A single tryptophan sits among the leucines, methionines and charged side chains of a mostly helical binding site on the PCI domain of eukaryotic translation initiation factor 3 subunit C, from Debaryomyces hansenii. This domain is the target of a 64-residue minibinder with two helices.

Target: FHMHINLELLECVFMTSSLLIEIPAMAAVSSSSKDSKRKASLKSFKSKLDFHERQYFTGPPESIKDHVVHSSIALQKGDWAKAYKLLSSIKIWKLIPDNEQLLSMMKKQLQVEGLRTYIFTYKSIYTKLSIAKLSAIFDIEKESVYSIIDKMIQPGDISGSIDESKSFVNFTTNDH

Starting binder: EINEIVIRILSAMPALADLYRRLIASGGGEEEREFEEKKREFKRLLKELEEALERQDREEEEER

The predicted pose of the binder on its target:
């Protein structure tokens, strides 16, 4: 055992950041899974970030890699709680003093990115979703859920609308 | 400290994630320039974290 713990922490931070970026993006592209051009773009994310400048940065220990892989699988399904449980259980975080704020922030980001992933996945399956139900599933305040969804609709990331009572998001599956 | 640097890195993730999604959808252009700018900032923060960890490691060795 001769690896510097600081390289393991750096790798863990990098892989966690990559997970938060890639998983919602994969879900956003999944409705156009017949578009091989977009799929090819997703698998180059790590190379576009170009963080392989150190020979020690060849990959995390097997236990960290396993936790990150299983977390990514959970988040792909929108299961933020399982993803958080797996990521927060990685021992390397405990080496950071006063890590409670850090882990709380990571939890909140997994909740938000889990919500995005869920919406991207289910926008092609359901005609509407309850904002109150989404708030309960992802443990995000209803107003914040509304804001996140509105910011997904405004730039055209999803096709839909939120009703006047702010109770439901209605998806449109056609671009007529 | 290490804690604060990691918090800064994670705090930058929503903006970088949004740009990445837009870059994939658009295929380039202005989004690529914005993404490259945010990517440089992210790499700078990772470098800052690496340097802080190396300082911490040296201090622990000297205390032994």
């Amino acid at each position: 055992f001769h690896m510097h713990i600081n390289l393991e922490l750096l790798e863990c931070v990098f892989m966690t950041s990559s997970l938060l970026i890639e998983i919602p993006a994969m879900a956003a592209v999944s409705s156009s899974s017949k578009d091989s051009k977009r799929k090819a773009s997703l698998k180059s994310f790590k190379s576009k970030l170009d963080f392989h400048e150190r020979q020690y940065f060849t990959g995390p220990p097997e236990s960290i890699k396993d936790h990150v892989v299983h977390s990514s699988i959970a988040l792909q399904k929108g299961d933020w709680a399982k993803a958080y449980k797996l990521l927060s259980s990685i021992k390397i975080w405990k080496l950071i003093p006063d890590n409670e704020q850090l882990l709380s922030m990571m939890k909140k980001q997994l909740q938000v990115e889990g919500l995005r992933t869920y919406i991207f996945t289910y926008k092609s399956i359901y005609t509407k979703l309850s904002i109150a139900k989404l708030s309960a599933i992802f443990d995000i305040e209803k107003e914040s859920v509304y804001s996140i969804i509105d910011k997904m609709i405004q730039p055209g990331d999803i096709s839909g609308s939120i009703d006047e009572s702010k109770s439901f998001v209605n998806f449109t599956t056609n671009d007529h | 400290e290490i804690n604060e640097i990691v918090i800064r890195i994670l705090s930058a993730m929503p903006a970088l994630a949004d740009l990445y999604r837009r870059l994939i959808a658009s295929g380039g252009g202005e989004e690529e320039r914005e993404f490259e700018e945010k990517k440089r900032e992210f790499k700078r923060l990772l470098k800052e974290l690496e340097e802080a960890l190396e300082r911490q490691d040296r201090e622990e060795e000297e205390e032994r």

Every structure and every effect of a sequence change here is inferred by computation, not measured. All replacements are made in the binder, each time in the best design so far.

Problem: Does Glu50Asp + Leu53Glu damage the interface?

Solution: Yes, predicted binding suffers badly. Binder Glu50 packs against target Leu10, and binder Leu53 against target Asn6 and Leu9. The candidate has no reliable pose, perhaps because a shorter side chain and a new charge cover these leucines poorly.

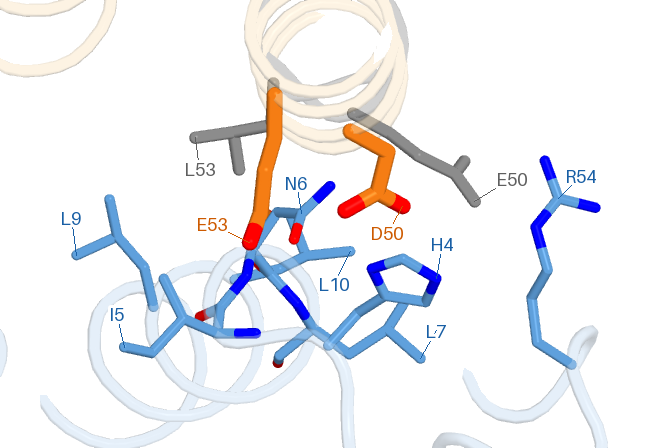
Leu53Glu + Glu50Asp laid onto the earlier pose near target Asn6, Leu9 and Leu10, with old side chains gray, new ones orange and target residues blue. Dashes in these pictures mark polar contacts in a single prediction; the description keeps to bonds found in a majority of the models.

Problem: Does Lys43Leu + Leu49Phe lose or gain affinity?

Solution: It is predicted to lose a great deal. Binder Lys43 rests on target Phe51, and binder Leu49 on target Leu10 and Val13. The candidate cannot be placed with confidence; the ring may be too bulky, though either replacement could be responsible.

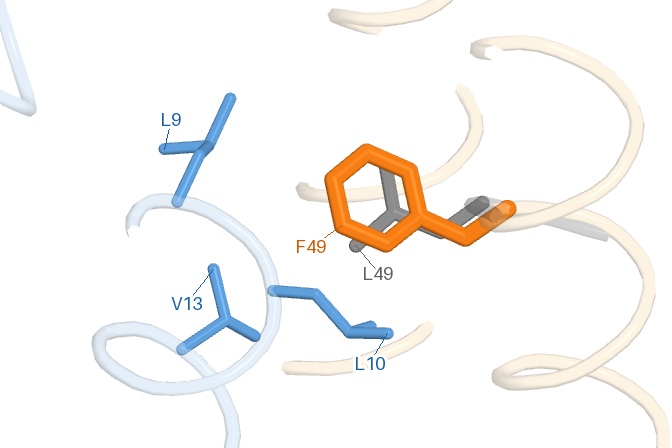
Leu49Phe beside target Leu9, Leu10 and Val13.

Problem: Does Ser11Val + Leu49Glu affect binding?

Solution: It seems to: modelled binding weakens sharply. Binder Ser11 only grazes target Met105 and Gln109, so suspicion falls on the charge introduced beside target Leu10 and Val13. No dependable pose remains to check this.

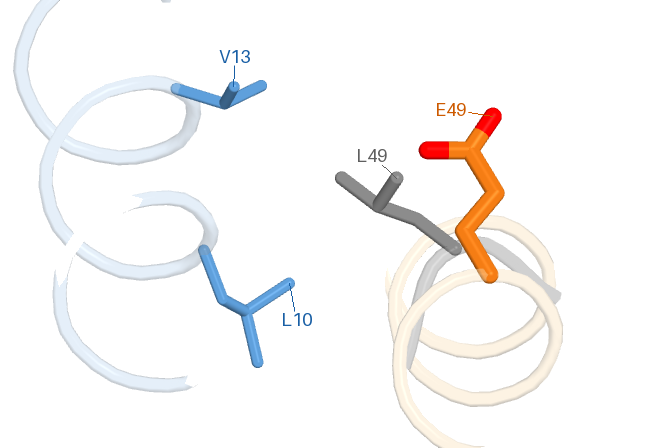
Leu49Glu laid onto the earlier pose beside target Leu10 and Val13.

Problem: What affinity change is expected for Asn3Leu + Val6Trp?

Solution: A large decrease is expected. Binder Asn3 touches target Ile96 and hydrogen-bonds to the backbone of target Pro97 and Asp98, while binder Val6 fits against target Val13 and Leu102. Leucine cannot make those bonds and tryptophan may overcrowd its spot; the resulting pose is uncertain.

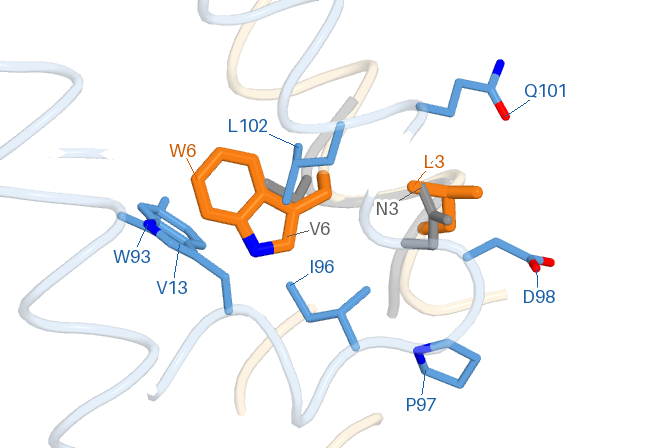
Val6Trp + Asn3Leu near target Val13, Ile96, Pro97, Asp98 and Leu102.

Problem: Does Tyr20Phe hold the target as well as before?

Solution: No, it is predicted to hold less well. Binder Tyr20 lies against target Ile21, Ala25 and Phe45. Removing only its hydroxyl leaves no trustworthy pose, which these nonpolar contacts do not explain.

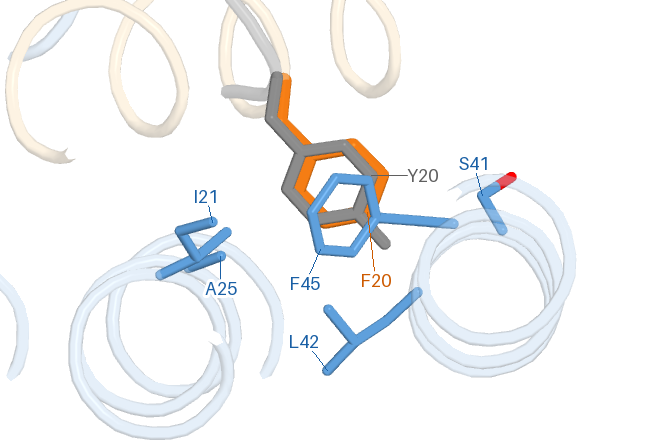
Tyr20Phe beside target Ile21, Ala25 and Phe45.

Problem: Does Leu10Phe + Ile24Leu harm the interface?

Solution: No, predicted binding benefits, and this becomes the best design so far. Binder Phe10 keeps the leucine's contacts with target Leu102, Met105 and Gln109, and also reaches target Thr16 and Trp93. Binder Leu24 stays on target Val29 but leaves target Ser41. The ring plausibly fills a hydrophobic pocket better, although the pairing prevents firm credit.

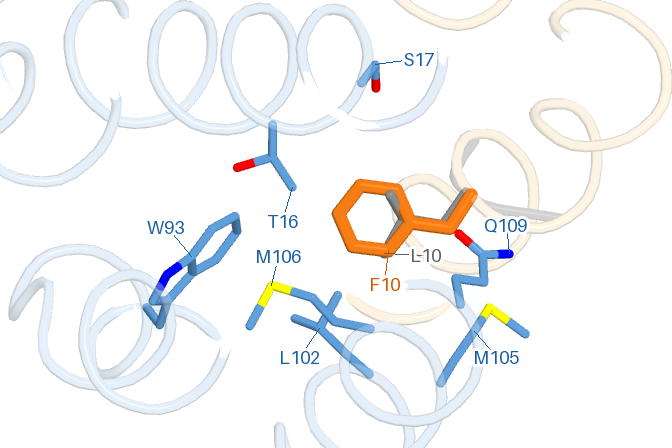
Leu10Phe among target Thr16, Trp93, Leu102, Met105 and Gln109.

Problem: Is affinity lost or gained with Ile7Leu + Lys47Val?

Solution: Neither, by the prediction, so the pair is not kept. Binder Leu7 covers target Gln101, Leu102 and Met105 as isoleucine does. Binder Val47 gives up lysine's hydrogen bond to target Tyr56, apparently at little cost.

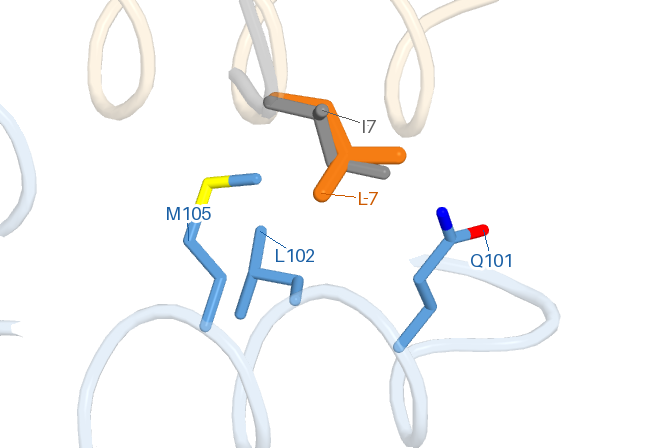
Ile7Leu beside target Gln101, Leu102 and Met105.

Problem: Does Phe10Leu + Leu49Met alter binding?

Solution: It appears to: computed binding is far weaker, with no convincing pose. The binder loses its ring against target Trp93 and its branched leucine against target Leu10 and Val13. Since the starting binder docks with leucine at position 10, Met49 may share the blame.

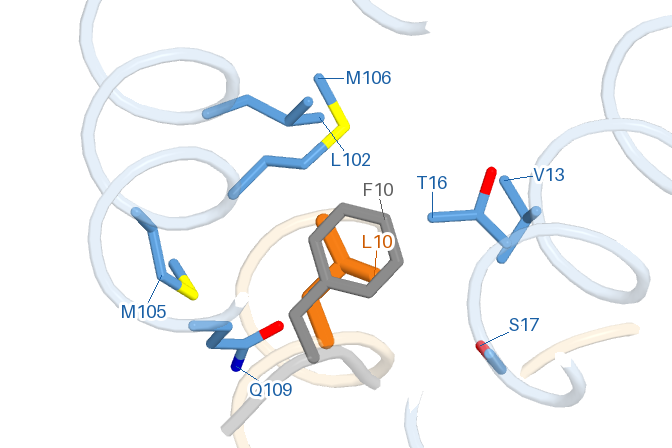
Phe10Leu near target Thr16, Leu102, Met105 and Gln109.

Problem: How is affinity expected to change with Arg22Phe?

Solution: A decrease is expected. Binder Phe22 still packs against target Pro155 but cannot keep arginine's salt bridge to target Asp157. A new salt bridge from binder Asp18 to target Arg116 apparently does not compensate.

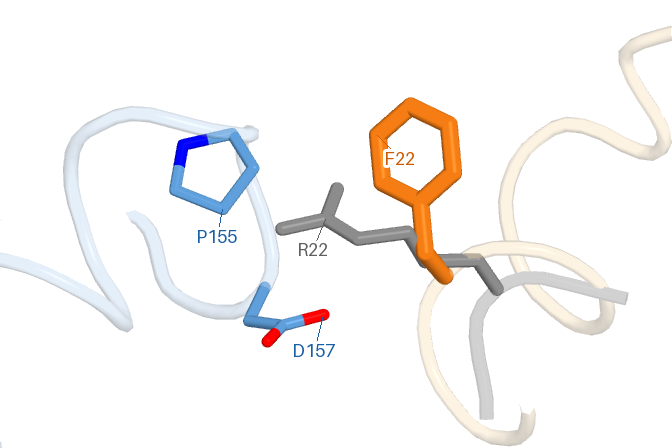
Arg22Phe beside target Pro155 and Asp157.

Problem: Does Ala17Asn + Phe35Ala grip the target as well as before?

Solution: No, the modelled grip is much poorer, and the pose is unresolved. Binder Ala17 sits against target Ile21, and binder Phe35 against target Phe45. Crowding the first with a polar group or removing the ring from the second could each be costly.

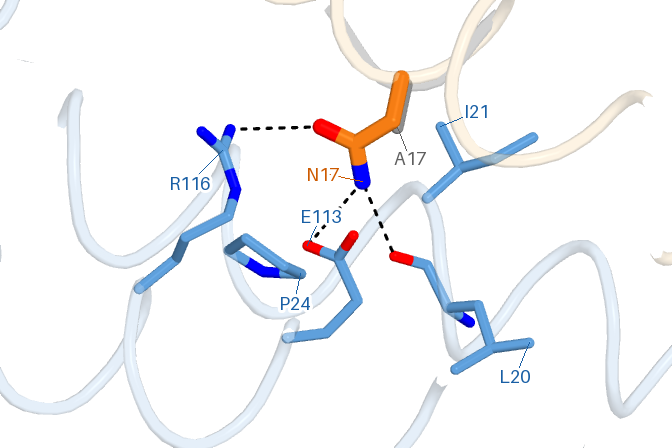
Ala17Asn near target Leu20, Ile21 and Pro24.

Problem: Does Asn3Gly damage the interface?

Solution: No, predicted binding holds, though the replacement is not adopted. Glycine merely brushes target Ile96 and loses the hydrogen bonds to target Pro97 and Asp98, suggesting that they contribute little.

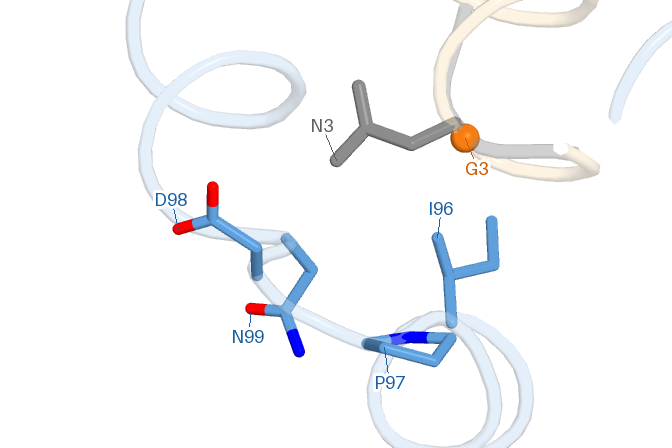
Asn3Gly beside target Ile96, Pro97 and Asp98.

Problem: Does Arg22Asp lose or gain affinity?

Solution: It loses affinity in the prediction. The salt bridge to target Asp157 gives way to neighbouring negative charges, although binder Asp18 again pairs with target Arg116. Both replacements of Arg22 remove its positive charge, the likely common cause.

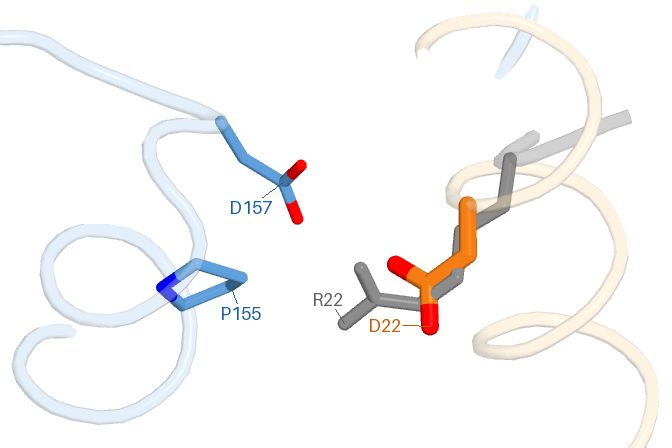
Arg22Asp beside target Pro155 and Asp157.

Problem: Does Asn3Leu + Ile7Met affect binding?

Solution: It does not appear to in the model, and the pair is left behind. Binder Leu3 packs against target Ile96 and Asp98, while binder Met7 preserves the contacts with target Gln101, Leu102 and Met105. This tolerance points to Val6Trp as the trouble in the earlier pairing with Asn3Leu.

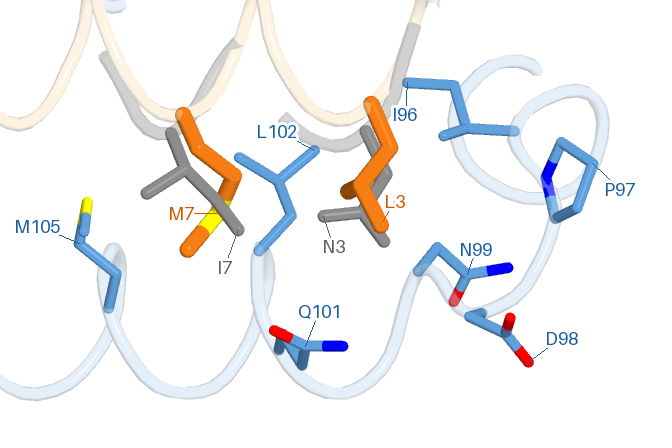
Asn3Leu + Ile7Met near target Ile96, Asp98, Gln101, Leu102 and Met105.

Problem: What is the expected affinity change for Arg21Ser?

Solution: An increase is expected, making this the best design so far. Binder Arg21 packs against target Ala25 and Phe120 but brings a positive charge near target Arg116. Serine keeps that packing and hydrogen-bonds to Arg116 and the Ala25 backbone, while binder Asp18 gains its salt bridge to Arg116. Trading repulsion for polar pairing probably explains the gain.

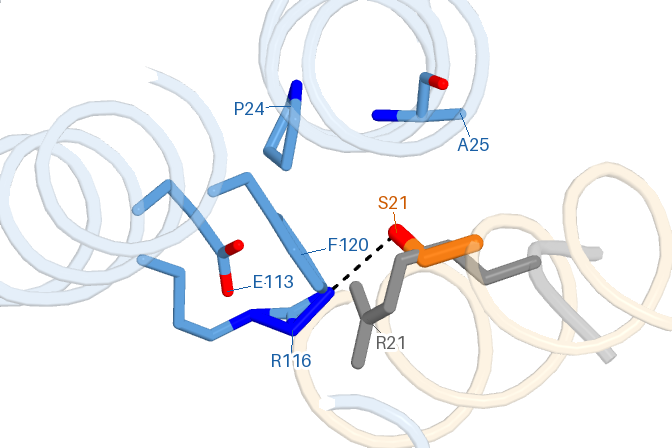
Arg21Ser among target Ala25, Arg116 and Phe120.

Problem: Does Leu24Gly + Leu53Val hold on as well as before?

Solution: No, its predicted hold is weaker. Binder Leu24 covers target Val29 and Leu42, whereas glycine scarcely reaches Val29. Binder Val53 keeps target Asn6 but loses target Leu9. Both shed hydrophobic contact, so either may matter.

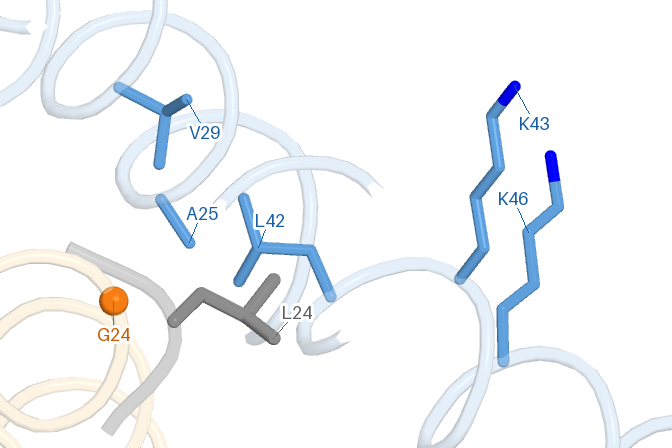
Leu24Gly near target Val29 and Leu42.

Problem: Does Met13Leu + Leu46Met hurt the interface?

Solution: No, modelled binding improves, and this is now the best design so far. Binder Leu13 retains target Ser17 and Ile21 but releases target Leu20. Binder Met46 keeps target Phe14 and exchanges target Leu10 for Val13 and Phe51. Flexible methionine may suit this aromatic patch, but neither replacement is tested alone.

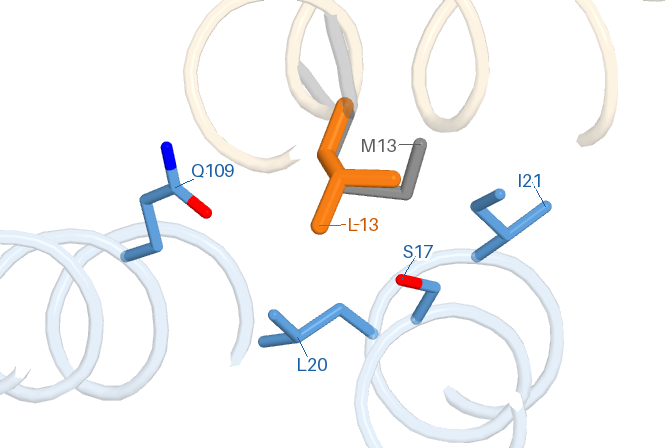
Met13Leu beside target Ser17, Leu20 and Ile21.

Problem: Is affinity lost or gained with Leu16Arg + Ala25Lys?

Solution: A loss is predicted. Binder Arg16 still touches target Ile21, now putting a charged residue on a nonpolar one. Binder Lys25 packs against target Asp157 and bonds to its backbone, replacing alanine's backbone bond to target Arg38. Binder Tyr20 and Phe35 both lose target Phe45, and binder Ile7 loses target Leu102, so poorer packing may outweigh the new contact.

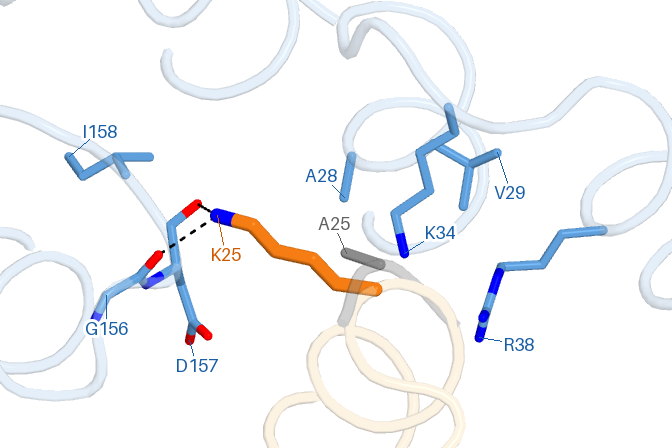
Ala25Lys near target Arg38 and Asp157.

The best design overall carries Leu10Phe + Met13Leu + Arg21Ser + Ile24Leu + Leu46Met. It has a confidently modelled interface and is predicted to bind far better than the starting binder.

Final binder: EINEIVIRIFSALPALADLYSRLLASGGGEEEREFEEKKREFKRLMKELEEALERQDREEEEER

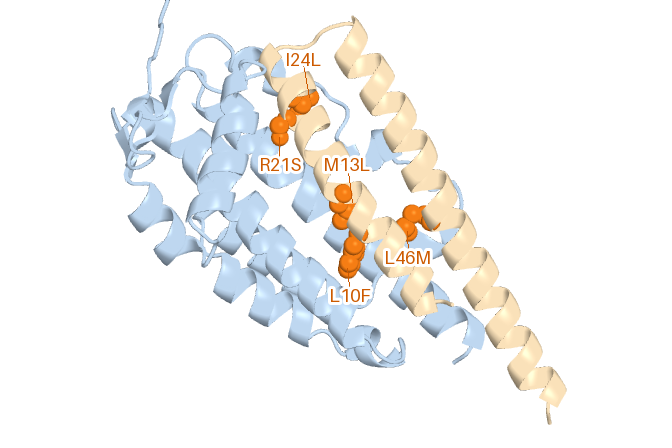
The final complex, with the target pale blue, the binder pale orange and side chains that differ from the start as orange spheres.

The predictions favor a closely fitted hydrophobic face across both binder helices. On the first, that means Val6 against target Val13 and Leu102, Phe10 reaching target Trp93, Leu13 and Leu16 on target Ile21, Tyr20 with its hydroxyl near target Phe45, and Leu24 on target Val29. On the second, it means Phe35 on target Phe45, Met46 by target Phe14 and Phe51, and Leu49 and Leu53 over target Leu9, Leu10 and Val13. Most of these preferences rest on paired replacements and remain tentative.

The clearest polar preferences are a small hydrogen-bonding residue at binder position 21, facing target Arg116, and arginine at position 22, facing target Asp157. Binder position 3 is permissive, and position 7 accepts several aliphatic side chains. The predictions argue against like charges at these polar sites, new charges on the hydrophobic face, extra bulk at positions 6 and 17, and shrinking the side chains that cover nonpolar patches. They also favor leaving binder Leu49 alone, since every candidate that replaces it fares far worse.